Substitutions in a minibinder against an NHL repeat protein

The target is an NHL repeat containing protein from Thermodesulfobacteriota, or possibly one domain of it. Its site is made largely of loops and strands and mixes aromatic, aliphatic, polar and charged side chains.

Target sequence: MILRATRFLTMSLLLLPAASFGAETMTLKLVQPVLVDAKEGMMKSPQGVACTSDGAFFVADTGNGRLLTYTFKDDAVKGGGEIKVPQMTSPLRLQLNSKGEIYVLDGKSRRILRLSPQGSFLGYLDIQGLPAGAAPVPNSFKIDAKDNIYVLDIFSSRVLLLDPSGNFQKEIPFPPQHGFFTDLAVHTDGSIYLIDSTNSMVFAAAKNAAAFTPLSKSLKADMDFPGYITTDRGGSLYVVDQNGGGIIVLGADGAVRTRMLSMGWKPGLLYYPGQICLNDKGFLFVADRDNNRVQIFEIK

Starting binder, a helical minibinder of 71 residues: MRERREARRLFDEFLGALEHPTDKRSLREDYEKFKRKLRKNGNDFFRNFLAIFDEEDFEDLVDILDERRKR

This is the structural model for those sequences.
Amino acid sequence: MILRATRFLTMSLLLLPAASFGAETMTLKLVQPVLVDAKEGMMKSPQGVACTSDGAFFVADTGNGRLLTYTFKDDAVKGGGEIKVPQMTSPLRLQLNSKGEIYVLDGKSRRILRLSPQGSFLGYLDIQGLPAGAAPVPNSFKIDAKDNIYVLDIFSSRVLLLDPSGNFQKEIPFPPQHGFFTDLAVHTDGSIYLIDSTNSMVFAAAKNAAAFTPLSKSLKADMDFPGYITTDRGGSLYVVDQNGGGIIVLGADGAVRTRMLSMGWKPGLLYYPGQICLNDKGFLFVADRDNNRVQIFEIK
Amino acid sequence: MRERREARRLFDEFLGALEHPTDKRSLREDYEKFKRKLRKNGNDFFRNFLAIFDEEDFEDLVDILDERRKR
Repeated sequence: MILRATRFLTMSLLLLPAASFGAETMTLKLVQPVLVDAKEGMMKSPQGVACTSDGAFFVADTGNGRLLTYTFKDDAVKGGGEIKVPQMTSPLRLQLNSKGEIYVLDGKSRRILRLSPQGSFLGYLDIQGLPAGAAPVPNSFKIDAKDNIYVLDIFSSRVLLLDPSGNFQKEIPFPPQHGFFTDLAVHTDGSIYLIDSTNSMVFAAAKNAAAFTPLSKSLKADMDFPGYITTDRGGSLYVVDQNGGGIIVLGADGAVRTRMLSMGWKPGLLYYPGQICLNDKGFLFVADRDNNRVQIFEIK
Repeated sequence: MRERREARRLFDEFLGALEHPTDKRSLREDYEKFKRKLRKNGNDFFRNFLAIFDEEDFEDLVDILDERRKR
């Protein structure tokens, strides 16, 4: 009697419906544009966005030298509170750790600020234990669910892996032939992906790999200047085509699955988009830089 | 269309220089040369490539990398 239940290979197949929810059937429905702070002050060239599973989202309001904080629940946006500190003049990108601390790449200093959840300056991310060599010049960074920190260092051509306290763990050099890396993504399985903006290619390093290797072929037929990349839990890659005004979805094998959105100023269109964030509730937040807004989409 | 492809080639070449420095001259000089060449390919392309980056932020990046390489 009991052996019939153990013959259900189909129980592991329940995870396949989540995979079949993937890019081939994916569409985006605009929920709401977000243009103003709590006092009706306008955003200016926002480049960064971060989000949480509980509905909070944060905007690097780059042109105003500040962060904005919001909640999104039941298709409604509330908040727009300002975080401004003297050390942050041009916030480009941001990430949250599990404690709600906010990490911000500042374009003026090319350092990563650490802020409390309430926006107090806690100091810079200064790497401890770095082997002989120069301090990084970050072009981007990411924080994973275990609060490990991954820094895209374009001065020494490497990805630095740090523990949650900023202690050096390892480095992975850039591949020997590449263009210009603008962003990286880290999947929950430990894989690291680099987006090569000039070659329109994705490189990957699996967990514990010592090197990046090509994941995709040239995708220049599908994108113009891919400037941002992130992942979802299922392993899909979301690439922001900054010049094309769209989001290209790749499978974990680097193959193009679909393209979403188009260039424009009207609601639902993008104009030089920046960072994106996908939360666990199926909402996508887009820093729509040159439309001076963040747009919220529901993944269908 | 030839001018657009040439402007893109110049842009990609300069971005490559950000990660693959030459030991022959400063990155600041290379950047000024790149801007002059880009303007020769037309104001529309010059404006488009500046729109990829915030110009002040990008110039700060160029200067930071240039200073680091001189050490």

Every structure and binding outcome here is a computed prediction, and none comes from an experiment. Each design makes substitutions in the parent sequence, meaning the best binder so far, and is compared with it.

Q: Binder Leu61, in helix 4, lies against target Arg110 and Ile154. Would L61R be predicted to bind better or worse than the parent sequence?

A: Far worse, and the design has no reliable placement on the target. A positive charge probably fits poorly between the like-charged Arg110 and the nonpolar Ile154. Leu61 stays.

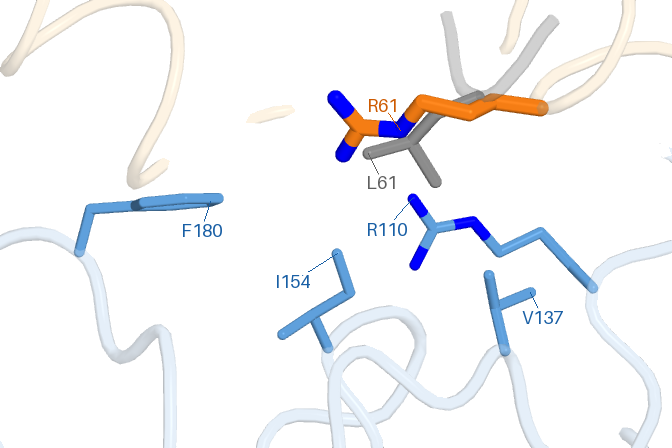
L61R overlaid on the parent's pose, with the old side chain gray, the new one orange, and target Arg110, Val137, Ile154 and Phe180 blue. The close-ups each come from a single predicted structure, whose polar contacts are dashed; the text follows the consensus of the predictions, so the two can differ.

Q: Binder Arg8, in helix 1, forms a salt bridge and a hydrogen bond with target Asp224. In helix 4, Asp60 pairs with target Lys108, and Ile64 touches target Arg110 and Val137. R8K, D60N and I64A: keep or toss?

A: Toss; predicted binding worsens. Lys8 only grazes target Thr198, Asn60 meets Lys108 without a salt bridge, and Ala64 no longer reaches Val137. Any of these losses could contribute.

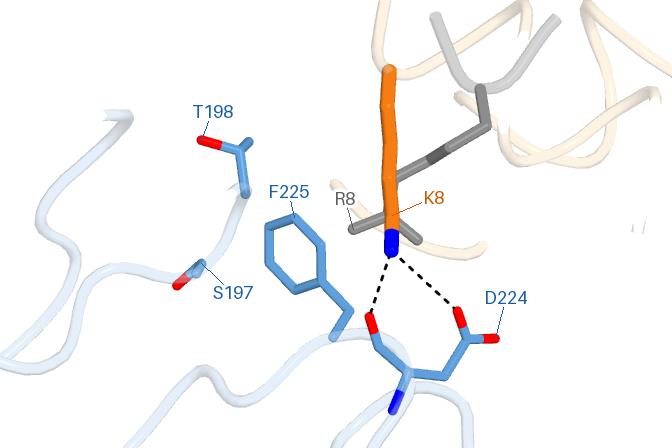
R8K with target Ser197, Thr198, Asp224 and Phe225.

Q: Binder Leu18, in helix 1, rests on target Phe180. Is L18V a favorable change?

A: No, it is predicted to be unfavorable. The shorter valine scarcely reaches the ring, which likely weakens the hydrophobic contact, and binder Glu19 loses its hydrogen bond to target His178. Leu18 stays.

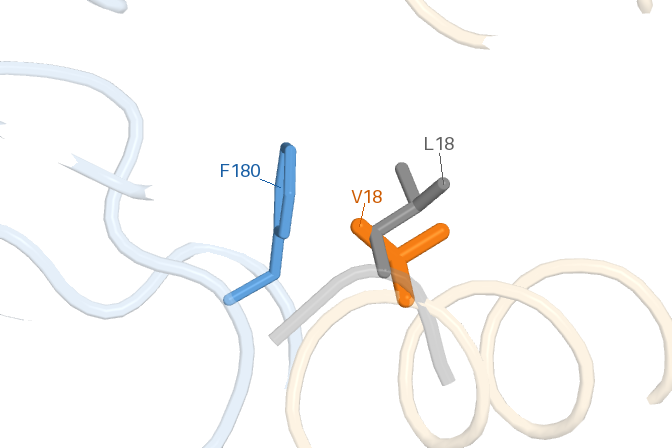
L18V with target Phe180.

Q: Binder His20, in a loop, hydrogen-bonds to target His178. Ala51, in helix 3, touches target Tyr272 and bonds through its backbone to target Arg289, while Arg69, in helix 4, brushes target Phe155. Do H20L, A51E and R69M leave binding intact?

A: No, they greatly impair predicted binding and are discarded. No dependable complex emerges, so contacts cannot identify the cause. Losing histidine's polar ring or crowding the alanine's position are both possibilities.

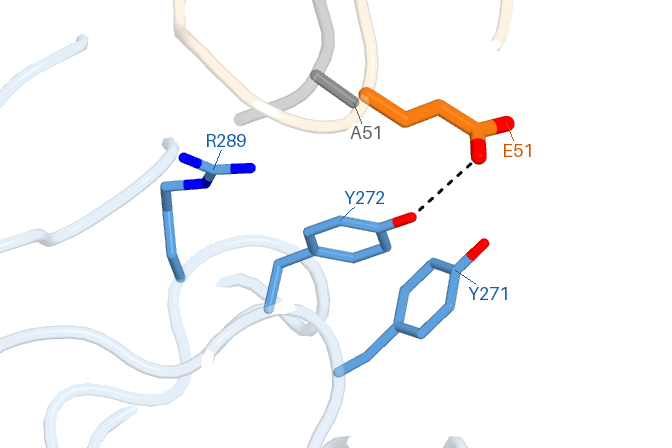
A51E with target Tyr271, Tyr272 and Arg289.

Q: Binder Glu19, in helix 1, contacts target Ile154, Phe174 and Phe180 and hydrogen-bonds to target His178. Would E19Q be expected to bind better or worse than the parent sequence?

A: Better, and this design becomes the parent sequence. Gln19 lies against target Ile154, Phe180 and Phe181 and hydrogen-bonds to the Phe181 backbone, while its own backbone bonds to target Ser157. A neutral amide can donate a hydrogen bond and is probably easier than a carboxylate to bury among these nonpolar groups.

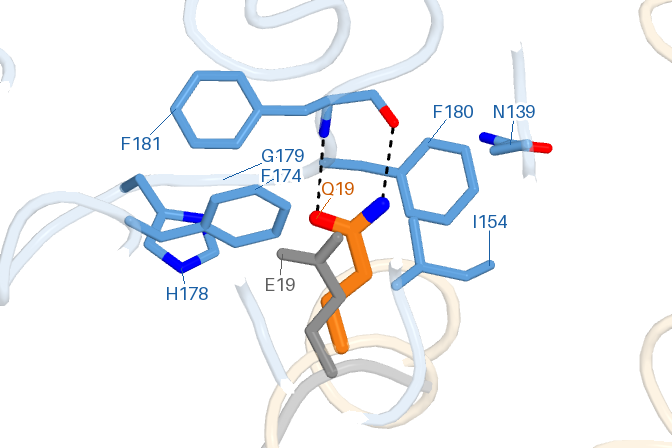
E19Q with target Ile154, Phe174, His178, Phe180 and Phe181.

Q: Binder Asp12, in helix 1, touches target Thr198. In helix 4, Asp57 now hydrogen-bonds to target Gln47 and Ser90, and Arg69 skims target Phe155. D12K, D57E and R69F: keep or toss?

A: Toss; modelled binding weakens. Lys12 gains a salt bridge to target Asp224, Glu57 keeps Gln47 but trades Ser90 for target Leu92, and Phe69 settles against Phe155. Meanwhile binder Arg8 loses its bond to the Asp224 backbone and binder Phe53 leaves target Phe180. These losses may outweigh the gains.

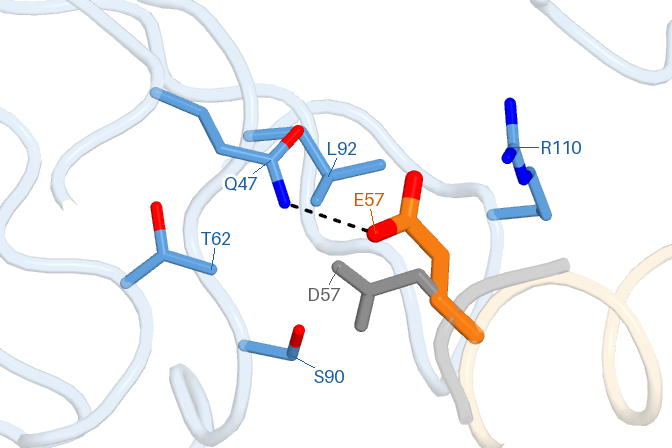
D57E with target Gln47, Thr62, Ser90, Leu92 and Arg110.

Q: Binder Asp57 still bonds to target Gln47 and Ser90. Is D57W a favorable change?

A: No, the prediction is unfavorable, and the parent sequence stands. Tryptophan makes no lasting contact with the target. Its bulky ring apparently cannot replace a carboxylate as a partner for these polar groups.

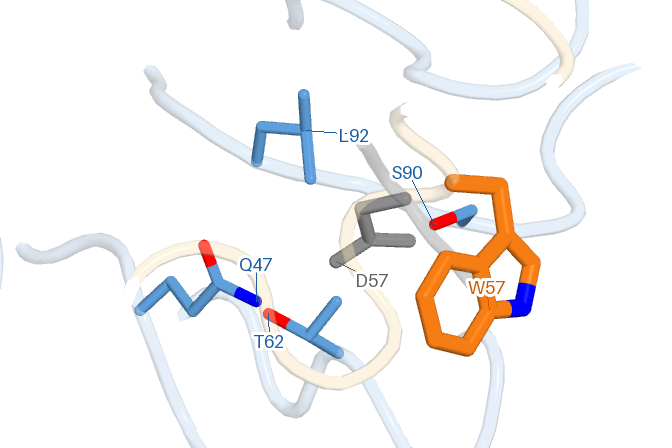
D57W with target Gln47, Thr62, Ser90 and Leu92.

Q: Binder Leu18 and Gln19 both touch target Phe180, and Glu56, in helix 4, forms a salt bridge with target Lys108. Do L18V, Q19K and E56V leave binding intact?

A: No, computed binding falls sharply, with no convincing bound arrangement, and all are dropped. L18V is already unfavorable alone. Burying a lysine and removing a salt bridge may add to the cost.

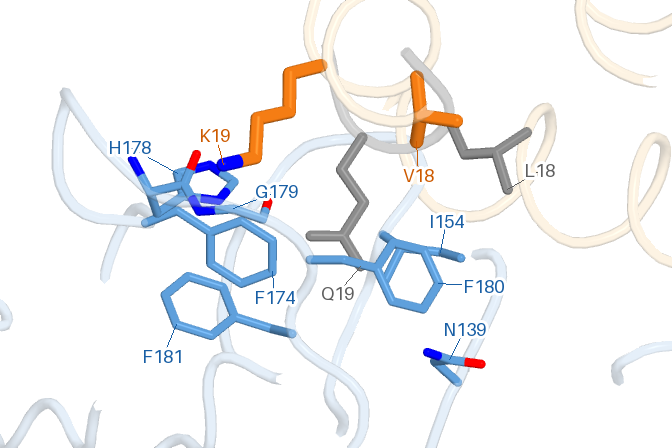
Q19K and L18V overlaid on the parent's pose, with target Ile154, Phe174, His178, Phe180 and Phe181.

Q: Binder Gln19 bonds to the backbone of target Phe181, loop residue Pro21 lightly contacts target Phe155 and Ser157, and Asp57 bonds to target Gln47 and Ser90. Would a design with Q19M, P21Y and D57W be predicted to bind better or worse?

A: Far worse, so the parent sequence remains. The binder cannot be placed with confidence. Beyond the cost seen for D57W alone, methionine lacks glutamine's amide and tyrosine may disturb the loop, but their effects cannot be separated.

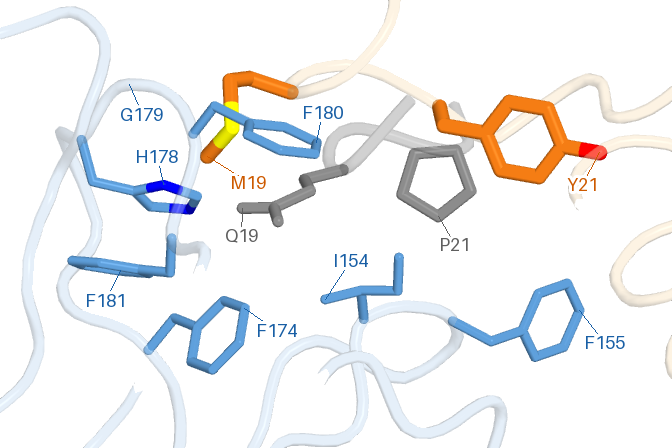
Q19M and P21Y overlaid on the parent's pose, with target Ile154, Phe155, His178, Phe180 and Phe181.

Q: Binder Leu18 sits against the ring of target Phe180. L18A: keep or toss?

A: Toss; predicted binding is far worse. Alanine has no stable contact with the target. Together with the valine result, this suggests that the position needs leucine's reach, and that the penalty grows as the side chain shrinks.

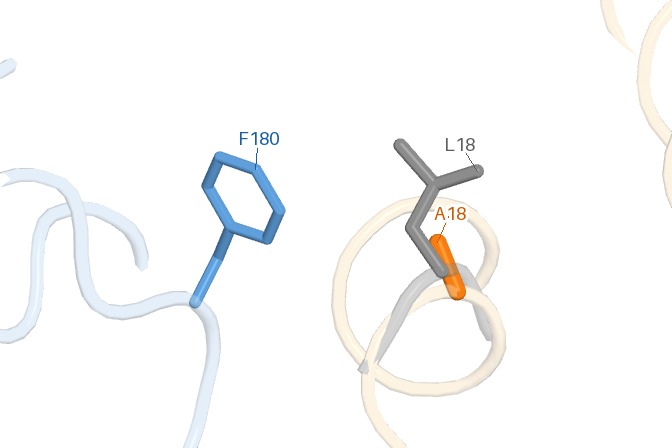
L18A with target Phe180.

Q: In binder helix 3, Leu50 makes no consistent target contact, while Ala51 meets target Tyr272 and Arg289. Binder Asp57 bonds to target Gln47 and Ser90. Are L50G, A51G and D57E favorable together?

A: Yes, they are predicted to be favorable, and all enter the parent sequence. Gly50 just reaches Arg289, Gly51 keeps the backbone bond to Arg289 but loses Tyr272, and Glu57 retains Gln47 and Ser90. These contacts do not explain the gain, and no single substitution can be credited.

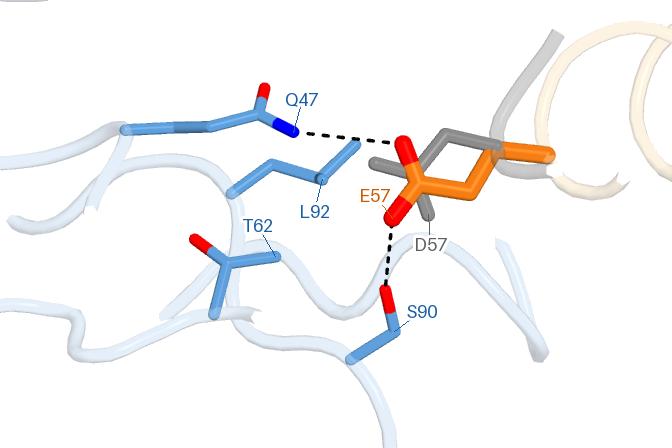
D57E with target Gln47, Thr62, Ser90 and Leu92.

Q: Binder Asp12 touches target Thr198, a helical turn from binder Arg8. Does D12K leave binding intact?

A: No, it impairs modelled binding, so Asp12 stays. Lysine still touches Thr198, but Arg8 loses its hydrogen bond to the backbone of target Asp224, as in the earlier design containing D12K. A neighboring positive charge may displace the arginine.

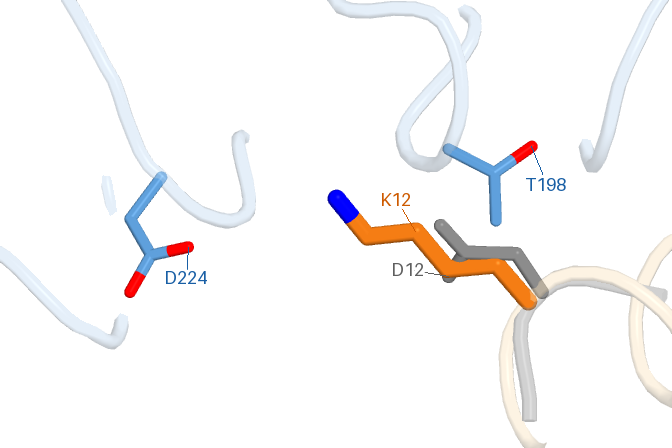
D12K with target Thr198 and Asp224.

Q: Binder Ile64 spans target Arg110 and Val137. Would I64A be expected to bind better or worse than the parent sequence?

A: Worse, and Ile64 is retained. Alanine keeps Arg110 but loses Val137, so the likely cost is reduced hydrophobic packing.

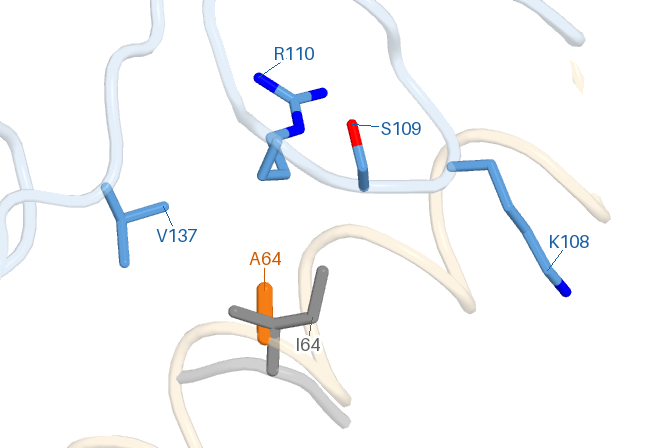
I64A with target Lys108, Ser109, Arg110 and Val137.

Q: Binder Asp12 contacts target Thr198, Leu61 lies against target Arg110 and Ile154, and Arg69 grazes target Phe155. D12K, L61I and R69F: keep or toss?

A: Toss; predicted binding worsens greatly. The binder shifts on the target, Ile61 misses Ile154, and Phe69 finds no lasting partner. Lys12 pairs with target Asp224, but binder Arg8 again loses its bond to that backbone, and binder Ile52 parts from target Gln242 and Asn243. D12K probably accounts for some of the loss, and isoleucine's different branching may add to it.

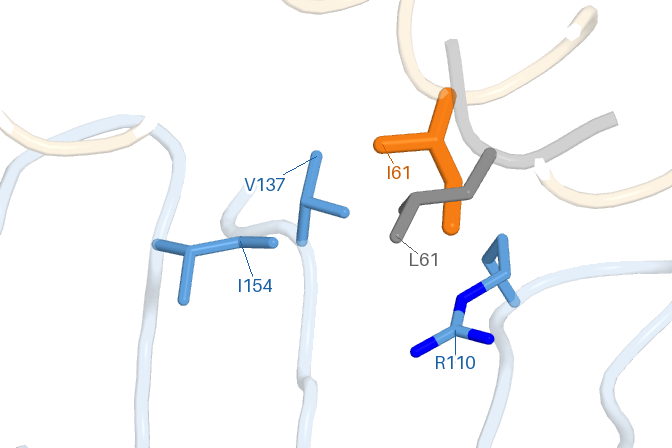
L61I with target Arg110, Val137 and Ile154.

The best design overall carries E19Q, L50G, A51G and D57E. It is predicted to bind far better than the starting binder, and its interface is modelled with confidence.

Final sequence: MRERREARRLFDEFLGALQHPTDKRSLREDYEKFKRKLRKNGNDFFRNFGGIFDEEEFEDLVDILDERRKR

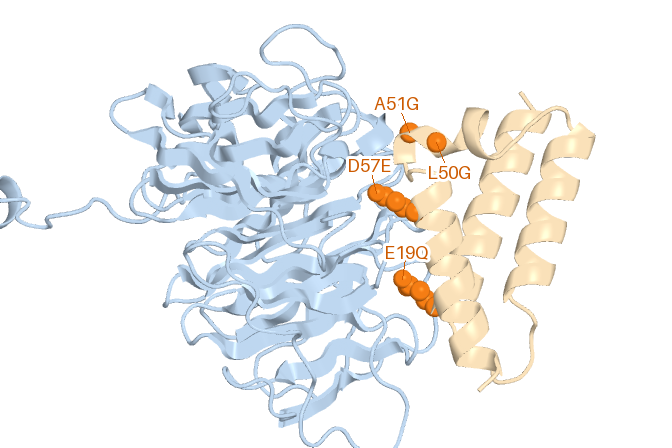
The whole final complex, with the target pale blue, the binder pale orange and the side chains that differ from the start as orange spheres.

For this target, the predictions favor a hydrophobic center with side chains large enough to reach their partners. Binder Phe11, Leu15, Leu18, Ile52 and Phe53 together cover target Phe180 and Phe225, while binder Leu61, Ile64 and Leu65 cover target Arg110, Val137, Ile154 and Phe155. At binder position 19 they favor a neutral amide that can bond to the backbone of target Phe181.

Around that center, the favored design pairs binder Arg8 with target Asp224, binder Asp60 with target Lys108, and an acidic residue at binder position 57 with target Gln47 and Ser90. The binder backbone at 51 and 52 engages target Arg289, though glycines at 50 and 51 are supported only in combination with Glu57. The predictions argue against shortening binder Leu18 or Ile64, placing a positive charge at 12 or 61, or putting tryptophan at 57.